Student: How does a binder grip a patch where greasy side chains lie beside acidic ones, covering the former without stranding the latter away from water? The target is a carrier domain-containing protein from Pseudomonadota, possibly just one domain of it.

Its sequence is: MDIPKELSSLLNEVLSLGGRASGFVAETPLLGSIPELDSMAVVTLITAMEERFGIVVDDDDIDGETFATFGSLAAFVQDKLGA

The starting minibinder, of 64 residues, is: MLTPAERTEIRKIRRAIRFFGMWTRQGIAKGHSDRTIGYYYYDHQKAKRDFRKYLARVKRRLGL

Backbone model:
Amino acid sequence: MDIPKELSSLLNEVLSLGGRASGFVAETPLLGSIPELDSMAVVTLITAMEERFGIVVDDDDIDGETFATFGSLAAFVQDKLGA
Amino acid sequence: MLTPAERTEIRKIRRAIRFFGMWTRQGIAKGHSDRTIGYYYYDHQKAKRDFRKYLARVKRRLGL
Repeated sequence: MDIPKELSSLLNEVLSLGGRASGFVAETPLLGSIPELDSMAVVTLITAMEERFGIVVDDDDIDGETFATFGSLAAFVQDKLGA
Repeated sequence: MLTPAERTEIRKIRRAIRFFGMWTRQGIAKGHSDRTIGYYYYDHQKAKRDFRKYLARVKRRLGL
């Protein structure tokens, strides 16, 4: 599984970005920079990540830094899959 | 009685309120920028307002 590629696809789907997430790189800012990523979108995205990657996300596993950039979100998913 | 869809939506909104309330407090403690903390705080307040509106809608449907 190519985590960055799958995560870009998921972001495009959940946030209705029309393909924009395909160009995201590790440094691409997310939370606070993408207006589509609001408080409800964060919760929807977490649920979608759980389903897509087969992981469990506890509320205590994440903070705002988790969603700071595309790279930090991808790293979080990779870490959960290694657990 | 809440419908399954209403129960799910309430759970999602409460989760959003918890995340952004917690992230506001952590951002202050960690010395994040005022802009970043303000963003967390704004979304926290919005989620709380959305919850109140949603509960009022559910109460009207239930006759409460």

Tutor: Both shape and charge need matching. The target offers nonpolar Leu31, Met40, Val42, Val43 and Ile62 alongside acidic Asp38, Asp59, Asp63 and Glu65, and the binder faces them with two helices and a loop. All structures and binding effects here are inferred by computation, not measured. Each step is made from the best design so far and compared with it.

Student: The first step is Y39A. In the binder's second helix, Tyr39 rests against target Gly32. What happens?

Tutor: Predicted binding is weaker, so tyrosine stays. The variant cannot be placed reliably on the target. Alanine may be too small to cover this target loop.

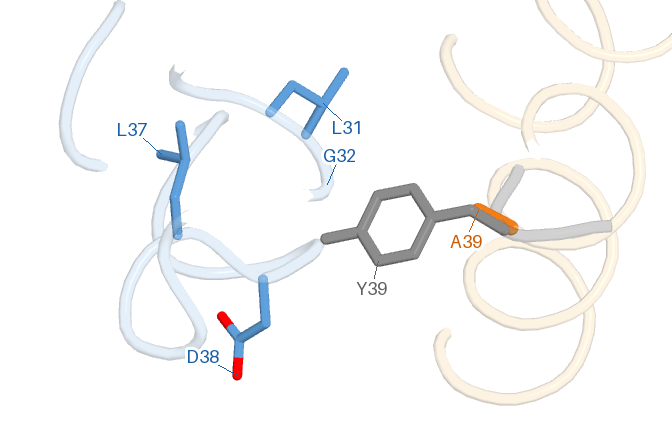
Y39A near target Leu31, Gly32, Leu37 and Asp38, with the old side chain gray, the new one orange and target residues blue. Throughout, dashed lines are the polar contacts of just the one model drawn; some don't hold up in repeat predictions, and the text doesn't count them.

Student: What about F19L? Phe19, in the binder's first helix, contacts target Val43, Ile46, Asp59 and Ile62.

Tutor: Predicted binding is much stronger, and this becomes the best design so far. Leucine keeps only the contacts with Asp59 and Ile62, so contacts alone don't explain the gain. Perhaps the smaller nonpolar side chain fits more comfortably than a rigid ring.

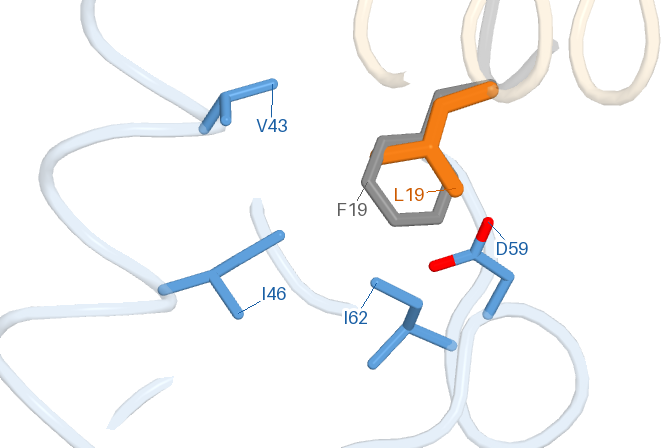
F19L with target Val43, Ile46, Asp59 and Ile62.

Student: Next is K12I/R15M/L19F. Binder Lys12 touches target Val43, and binder Leu19 meets target Asp59 and Ile62. Binder Arg15 lies against target Val43, hydrogen-bonds to the Val57 backbone and forms a salt bridge with Asp59.

Tutor: The combination is computed to be highly unfavorable, with no dependable bound arrangement. It restores the less favored phenylalanine and removes arginine's charge and hydrogen-bond donors. Either could hurt, but the three effects can't be separated.

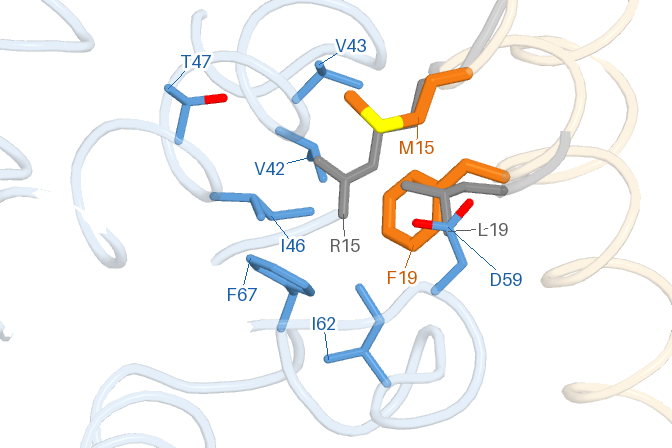
R15M and L19F, laid onto the earlier design's pose, near target Val43, Ile46, Asp59 and Ile62.

Student: And E9A? Binder Glu9 only grazes target Met40.

Tutor: It comes out behind in the prediction. Alanine makes no consistent target contact, though losing so faint a touch hardly explains the result. Glutamate might help by balancing nearby positive charges on its own helix.

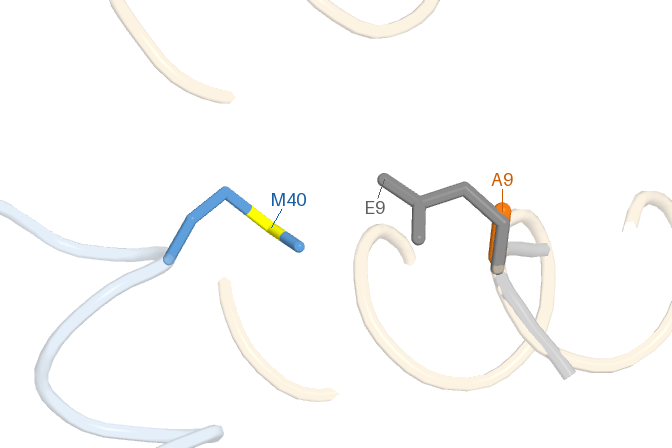
E9A beside target Met40.

Student: How does R15D/R18K/F20V fare? Binder Arg15 and Arg18 both pair with target Asp59, while binder Phe20 covers target Leu31, Ser39 and Val42.

Tutor: Predicted binding is greatly reduced, and the binder's placement becomes uncertain. Aspartate may repel Asp59, and valine may leave much of the ring's space empty. Lysine preserves a positive charge, but its own effect is unknown.

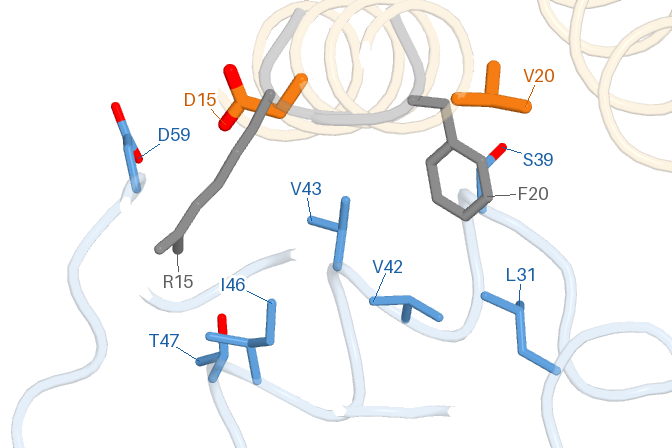
R15D and F20V with target Leu31, Ser39, Val42, Val43 and Asp59.

Student: Then comes L19K/F20V/A47E. Binder Leu19 meets target Asp59 and Ile62, binder Phe20 covers that same patch, and binder Ala47, in the second helix, brushes target Ser39.

Tutor: The modelled interface deteriorates sharply, leaving no trustworthy contacts to read. Lysine might seem suited to Asp59, but burying its charge beside Ile62 could be costly. The lost ring and the extra acid near an acidic site may also contribute.

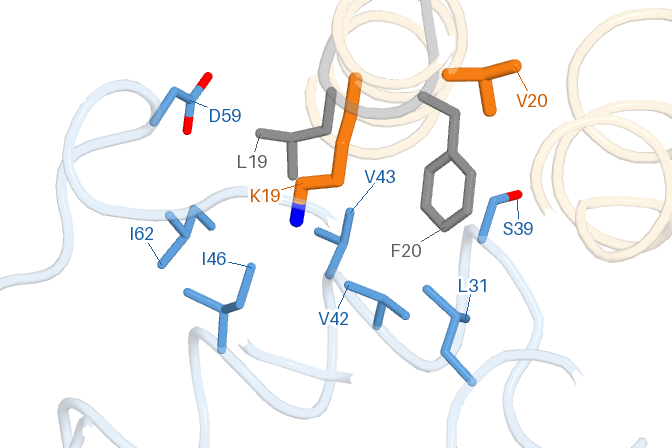
L19K and F20V, overlaid on the earlier design's pose, near target Leu31, Val42, Asp59 and Ile62.

Student: What of K12L/A16S/R18W? Binder Lys12 and Ala16 sit against target Val43 and Ser39 respectively, and binder Arg18 pairs with target Asp59.

Tutor: This falls far behind in the prediction, without a convincing docked structure. Tryptophan cannot supply the salt bridge, and serine adds a hydroxyl in what may be a tight spot. These are plausible costs, though none is isolated.

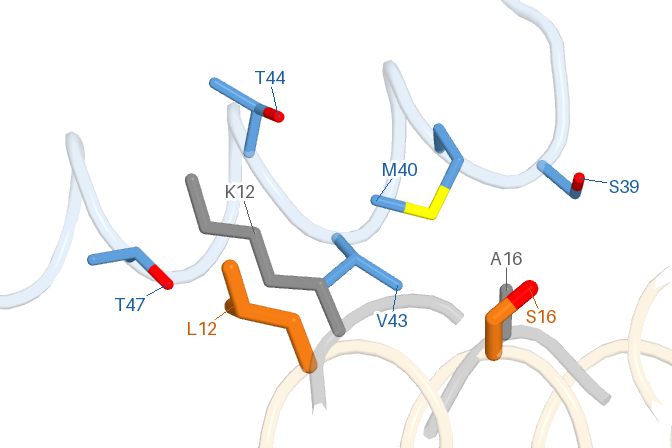
K12L and A16S with target Ser39, Met40, Val43, Thr44 and Thr47.

Student: Q26N shortens binder Gln26, which just reaches target Asp63. What follows?

Tutor: Predicted binding is essentially unchanged, and glutamine stays. Asparagine has no lasting target contact, while binder Lys30 gains a salt bridge to target Glu65. The original touch probably contributes little.

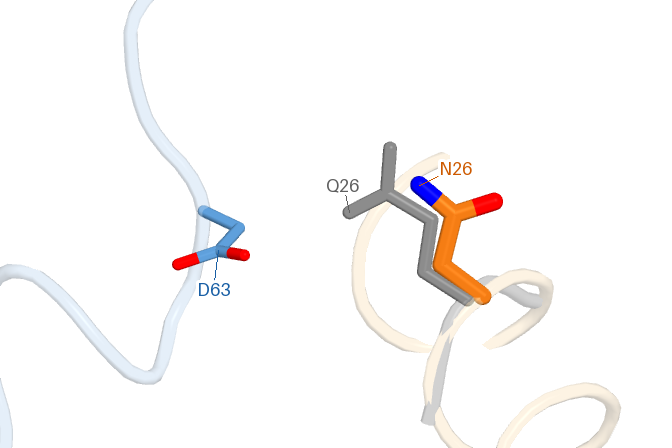
Q26N beside target Asp63.

Student: Consider K30E/D43I/A47L. Binder Lys30 forms a salt bridge with target Asp63. Binder Asp43 skims target Asp38 and Ser39, and binder Ala47 also skims that serine.

Tutor: It comes out about level in the prediction and isn't carried forward. Binder Glu30 puts a like charge near Asp63. Binder Leu47 settles against Ser39, which binder Ile43 touches only lightly. Meanwhile, binder Ala16 loses that serine, and binder Phe20 loses target Leu31 and Val42. Gains and losses may cancel, or each may be small.

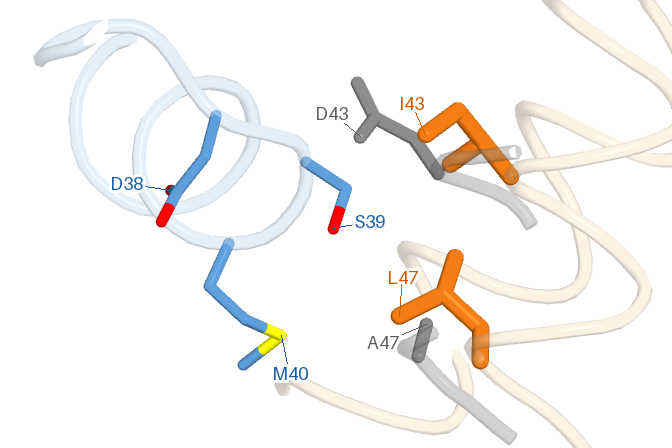
A47L and D43I with target Asp38, Ser39 and Met40.

Student: And D43Q alone, replacing the same binder aspartate at the edge of target Asp38 and Ser39?

Tutor: The modelled interface improves, so Gln43 joins Leu19 in the best design so far. Glutamine lies against Asp38 and hydrogen-bonds to the Ser39 backbone. A longer, neutral amide probably relieves repulsion between the acids while reaching a polar partner.

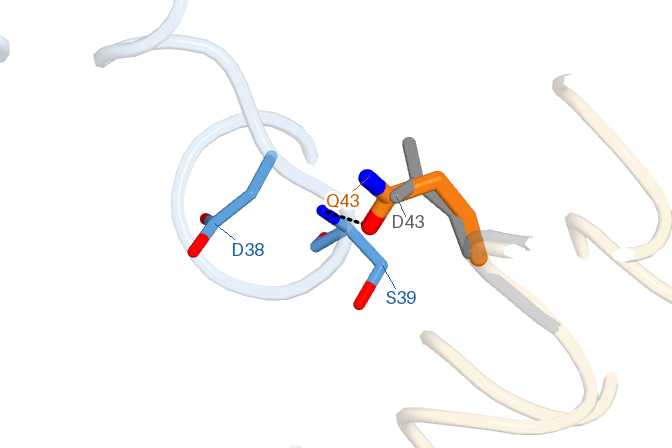
D43Q with target Asp38 and Ser39.

Student: What does H32E do? His32, in the binder's loop, leans on target Glu65 and hydrogen-bonds to it.

Tutor: Predicted binding stays about the same, and histidine is retained. The hydrogen bond gives way to neighboring negative charges, so the contacts don't explain this tolerance. Water may screen the pair.

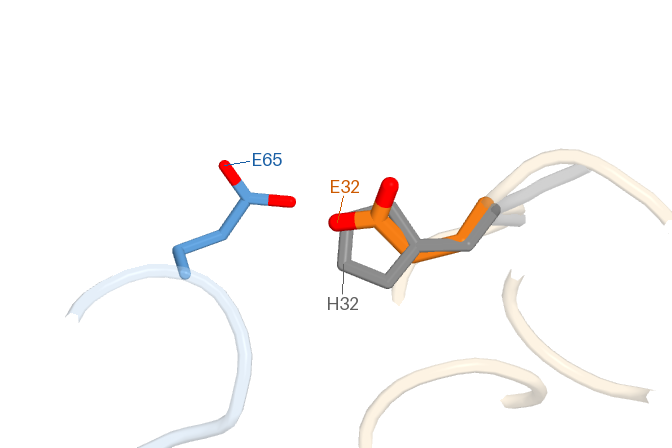
H32E beside target Glu65.

Student: Now take E9F/W23Q/Y40Q. Binder Glu9 grazes target Met40, and binder Tyr40 contacts target Gly64. Binder Trp23 spans target Leu31, Val42, Ile62, Asp63, Gly64 and Phe67.

Tutor: Predicted binding is far weaker, and no reliable complex emerges. Glutamine cannot reproduce tryptophan's broad, largely nonpolar face, which makes that loss a likely cause, although the other substitutions could share the blame.

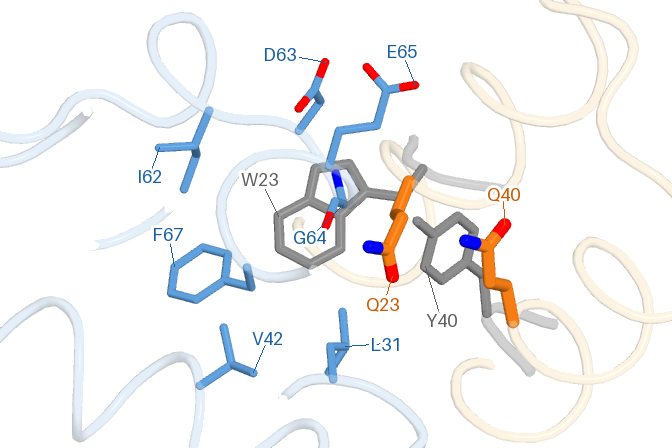
W23Q and Y40Q, laid onto the earlier design's pose, near target Leu31, Val42, Ile62, Gly64 and Phe67.

Student: H32L returns to the binder histidine that hydrogen-bonds to target Glu65. How does it compare?

Tutor: It is computed to be roughly neutral and isn't kept. Leucine makes only glancing contact with Glu65. Since both acidic and nonpolar replacements are tolerated, that hydrogen bond seems dispensable.

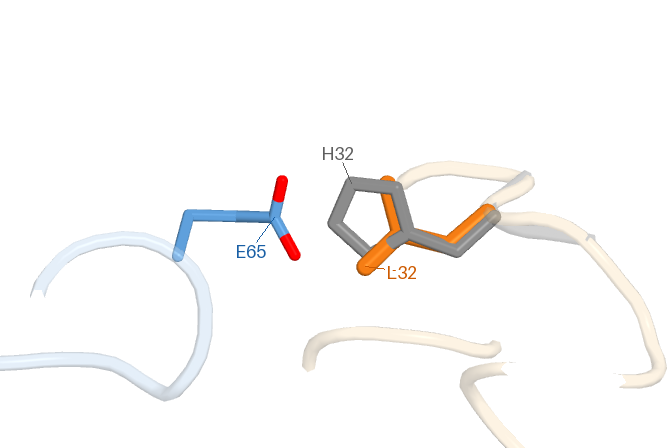
H32L beside target Glu65.

Student: What about R15E by itself? Binder Arg15 engages target Val43, the Val57 backbone and Asp59.

Tutor: Predicted binding is reduced. Glutamate still touches Val43, but loses the hydrogen bond and faces Asp59 with a like charge. Binder Leu19 also loses target Ile62, though binder Lys12 gains target Met40. Replacing attraction with repulsion likely matters at this position.

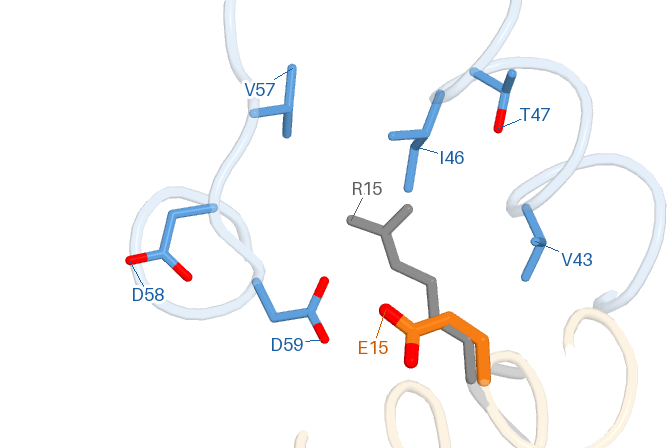
R15E with target Val43, Val57, Asp58 and Asp59.

Student: And K12M, where binder Lys12 lies against target Val43?

Tutor: There is no clear change in predicted binding, so lysine remains. Methionine reaches target Met40, Val43 and Thr44, yet the wider contact brings no advantage. Lysine's hydrocarbon stem may already provide the useful packing.

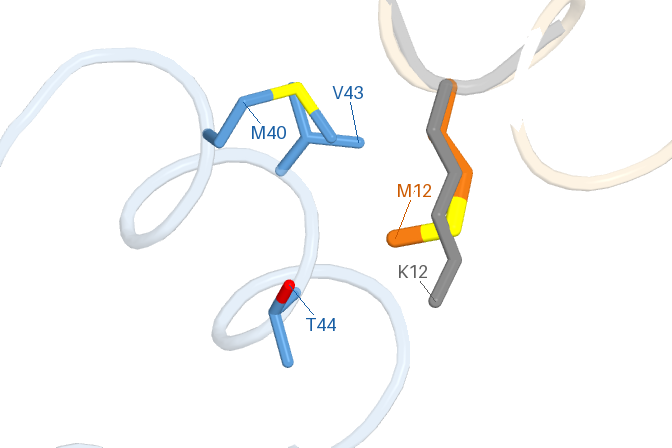
K12M with target Met40, Val43 and Thr44.

Student: F20R replaces the binder ring that covers target Leu31, Ser39 and Val42. What is the result?

Tutor: The modelled interface deteriorates greatly. Arginine contacts and hydrogen-bonds to Ser39 but leaves both nonpolar partners. Binder Gln43 gains a hydrogen bond to that serine while losing its packing against target Asp38. Binder Trp23 loses target Ile62, and binder Tyr39 loses a hydrogen bond to the target's Leu37 backbone. The new polar contacts apparently cannot repay the disrupted packing.

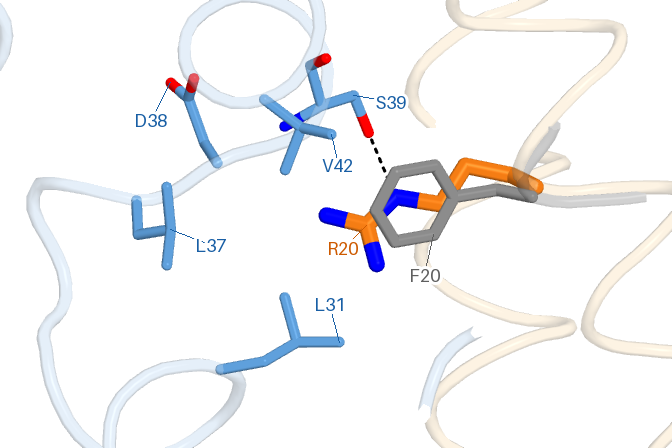
F20R with target Leu31, Leu37, Asp38, Ser39 and Val42.

Student: How about I13F/R14Q/Y39I? Binder Ile13 touches target Met40, and binder Arg14 has no regular target partner. Binder Tyr39 now contacts target Leu31 and Gly32 and hydrogen-bonds to the Leu37 backbone.

Tutor: This comes out ahead in the prediction, and all three are kept. Binder Phe13 still meets Met40, and binder Ile39 holds Leu31 and Gly32 without the hydrogen bond. Binder Lys12 gains target Met40, binder Tyr40 gains target Leu31 as binder Trp23 loses it, and binder Lys46 forms a salt bridge with target Asp38. Isoleucine may supply bulk that alanine lacks, but no single substitution can take the credit.

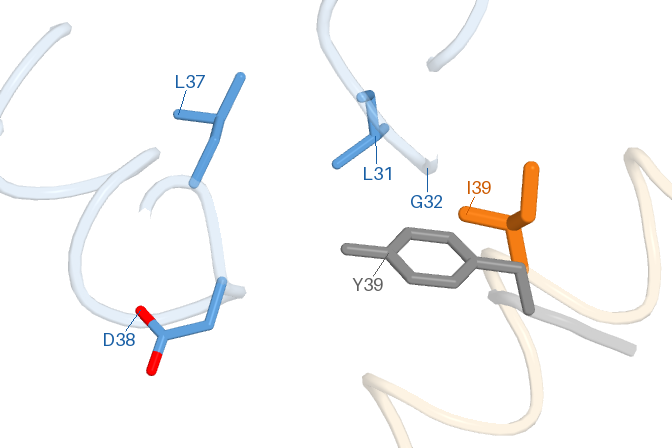
Y39I with target Leu31, Gly32, Leu37 and Asp38.

Student: Which design is best overall?

Tutor: The one carrying I13F/R14Q/F19L/Y39I/D43Q. Its predicted binding is much stronger than the starting design's, and its interface is modelled with confidence.

Its sequence is: MLTPAERTEIRKFQRAIRLFGMWTRQGIAKGHSDRTIGIYYYQHQKAKRDFRKYLARVKRRLGL

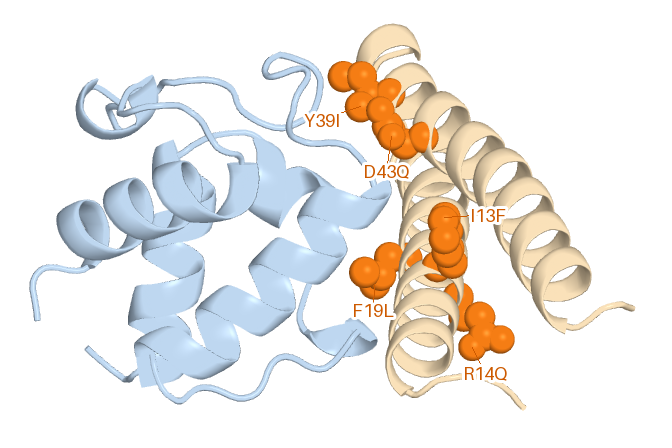
The whole final complex, with the target pale blue, the binder pale orange and side chains that differ from the start as orange spheres.

Student: So what does this target want from a binder?

Tutor: The predictions favor a closely fitted nonpolar center on the binder's first helix: Leu19 against target Ile62, Phe20 over target Leu31 and Val42, and Trp23 reaching target Phe67, although tryptophan is only replaced in combination. Binder Phe13 covers target Met40, and a small Ala16 on the binder sits against target Ser39. On the second helix, sizable side chains at binder positions 39 and 40 cover the target loop around Leu31.

Around that center, they favor partners for the acids. Binder Arg15 and Arg18 pair with target Asp59, with the clearer evidence for Arg15, while neutral Gln43 and positive Lys46 on the binder face target Asp38. Binder positions 12, 26 and 32 tolerate the single substitutions tried.

On the binder, the predictions argue against an acid at 15 or 43, phenylalanine in place of leucine at 19, arginine at 20, and alanine at 9 or 39. They favor side chains that match the local shape and charge, even when these touch less of the target.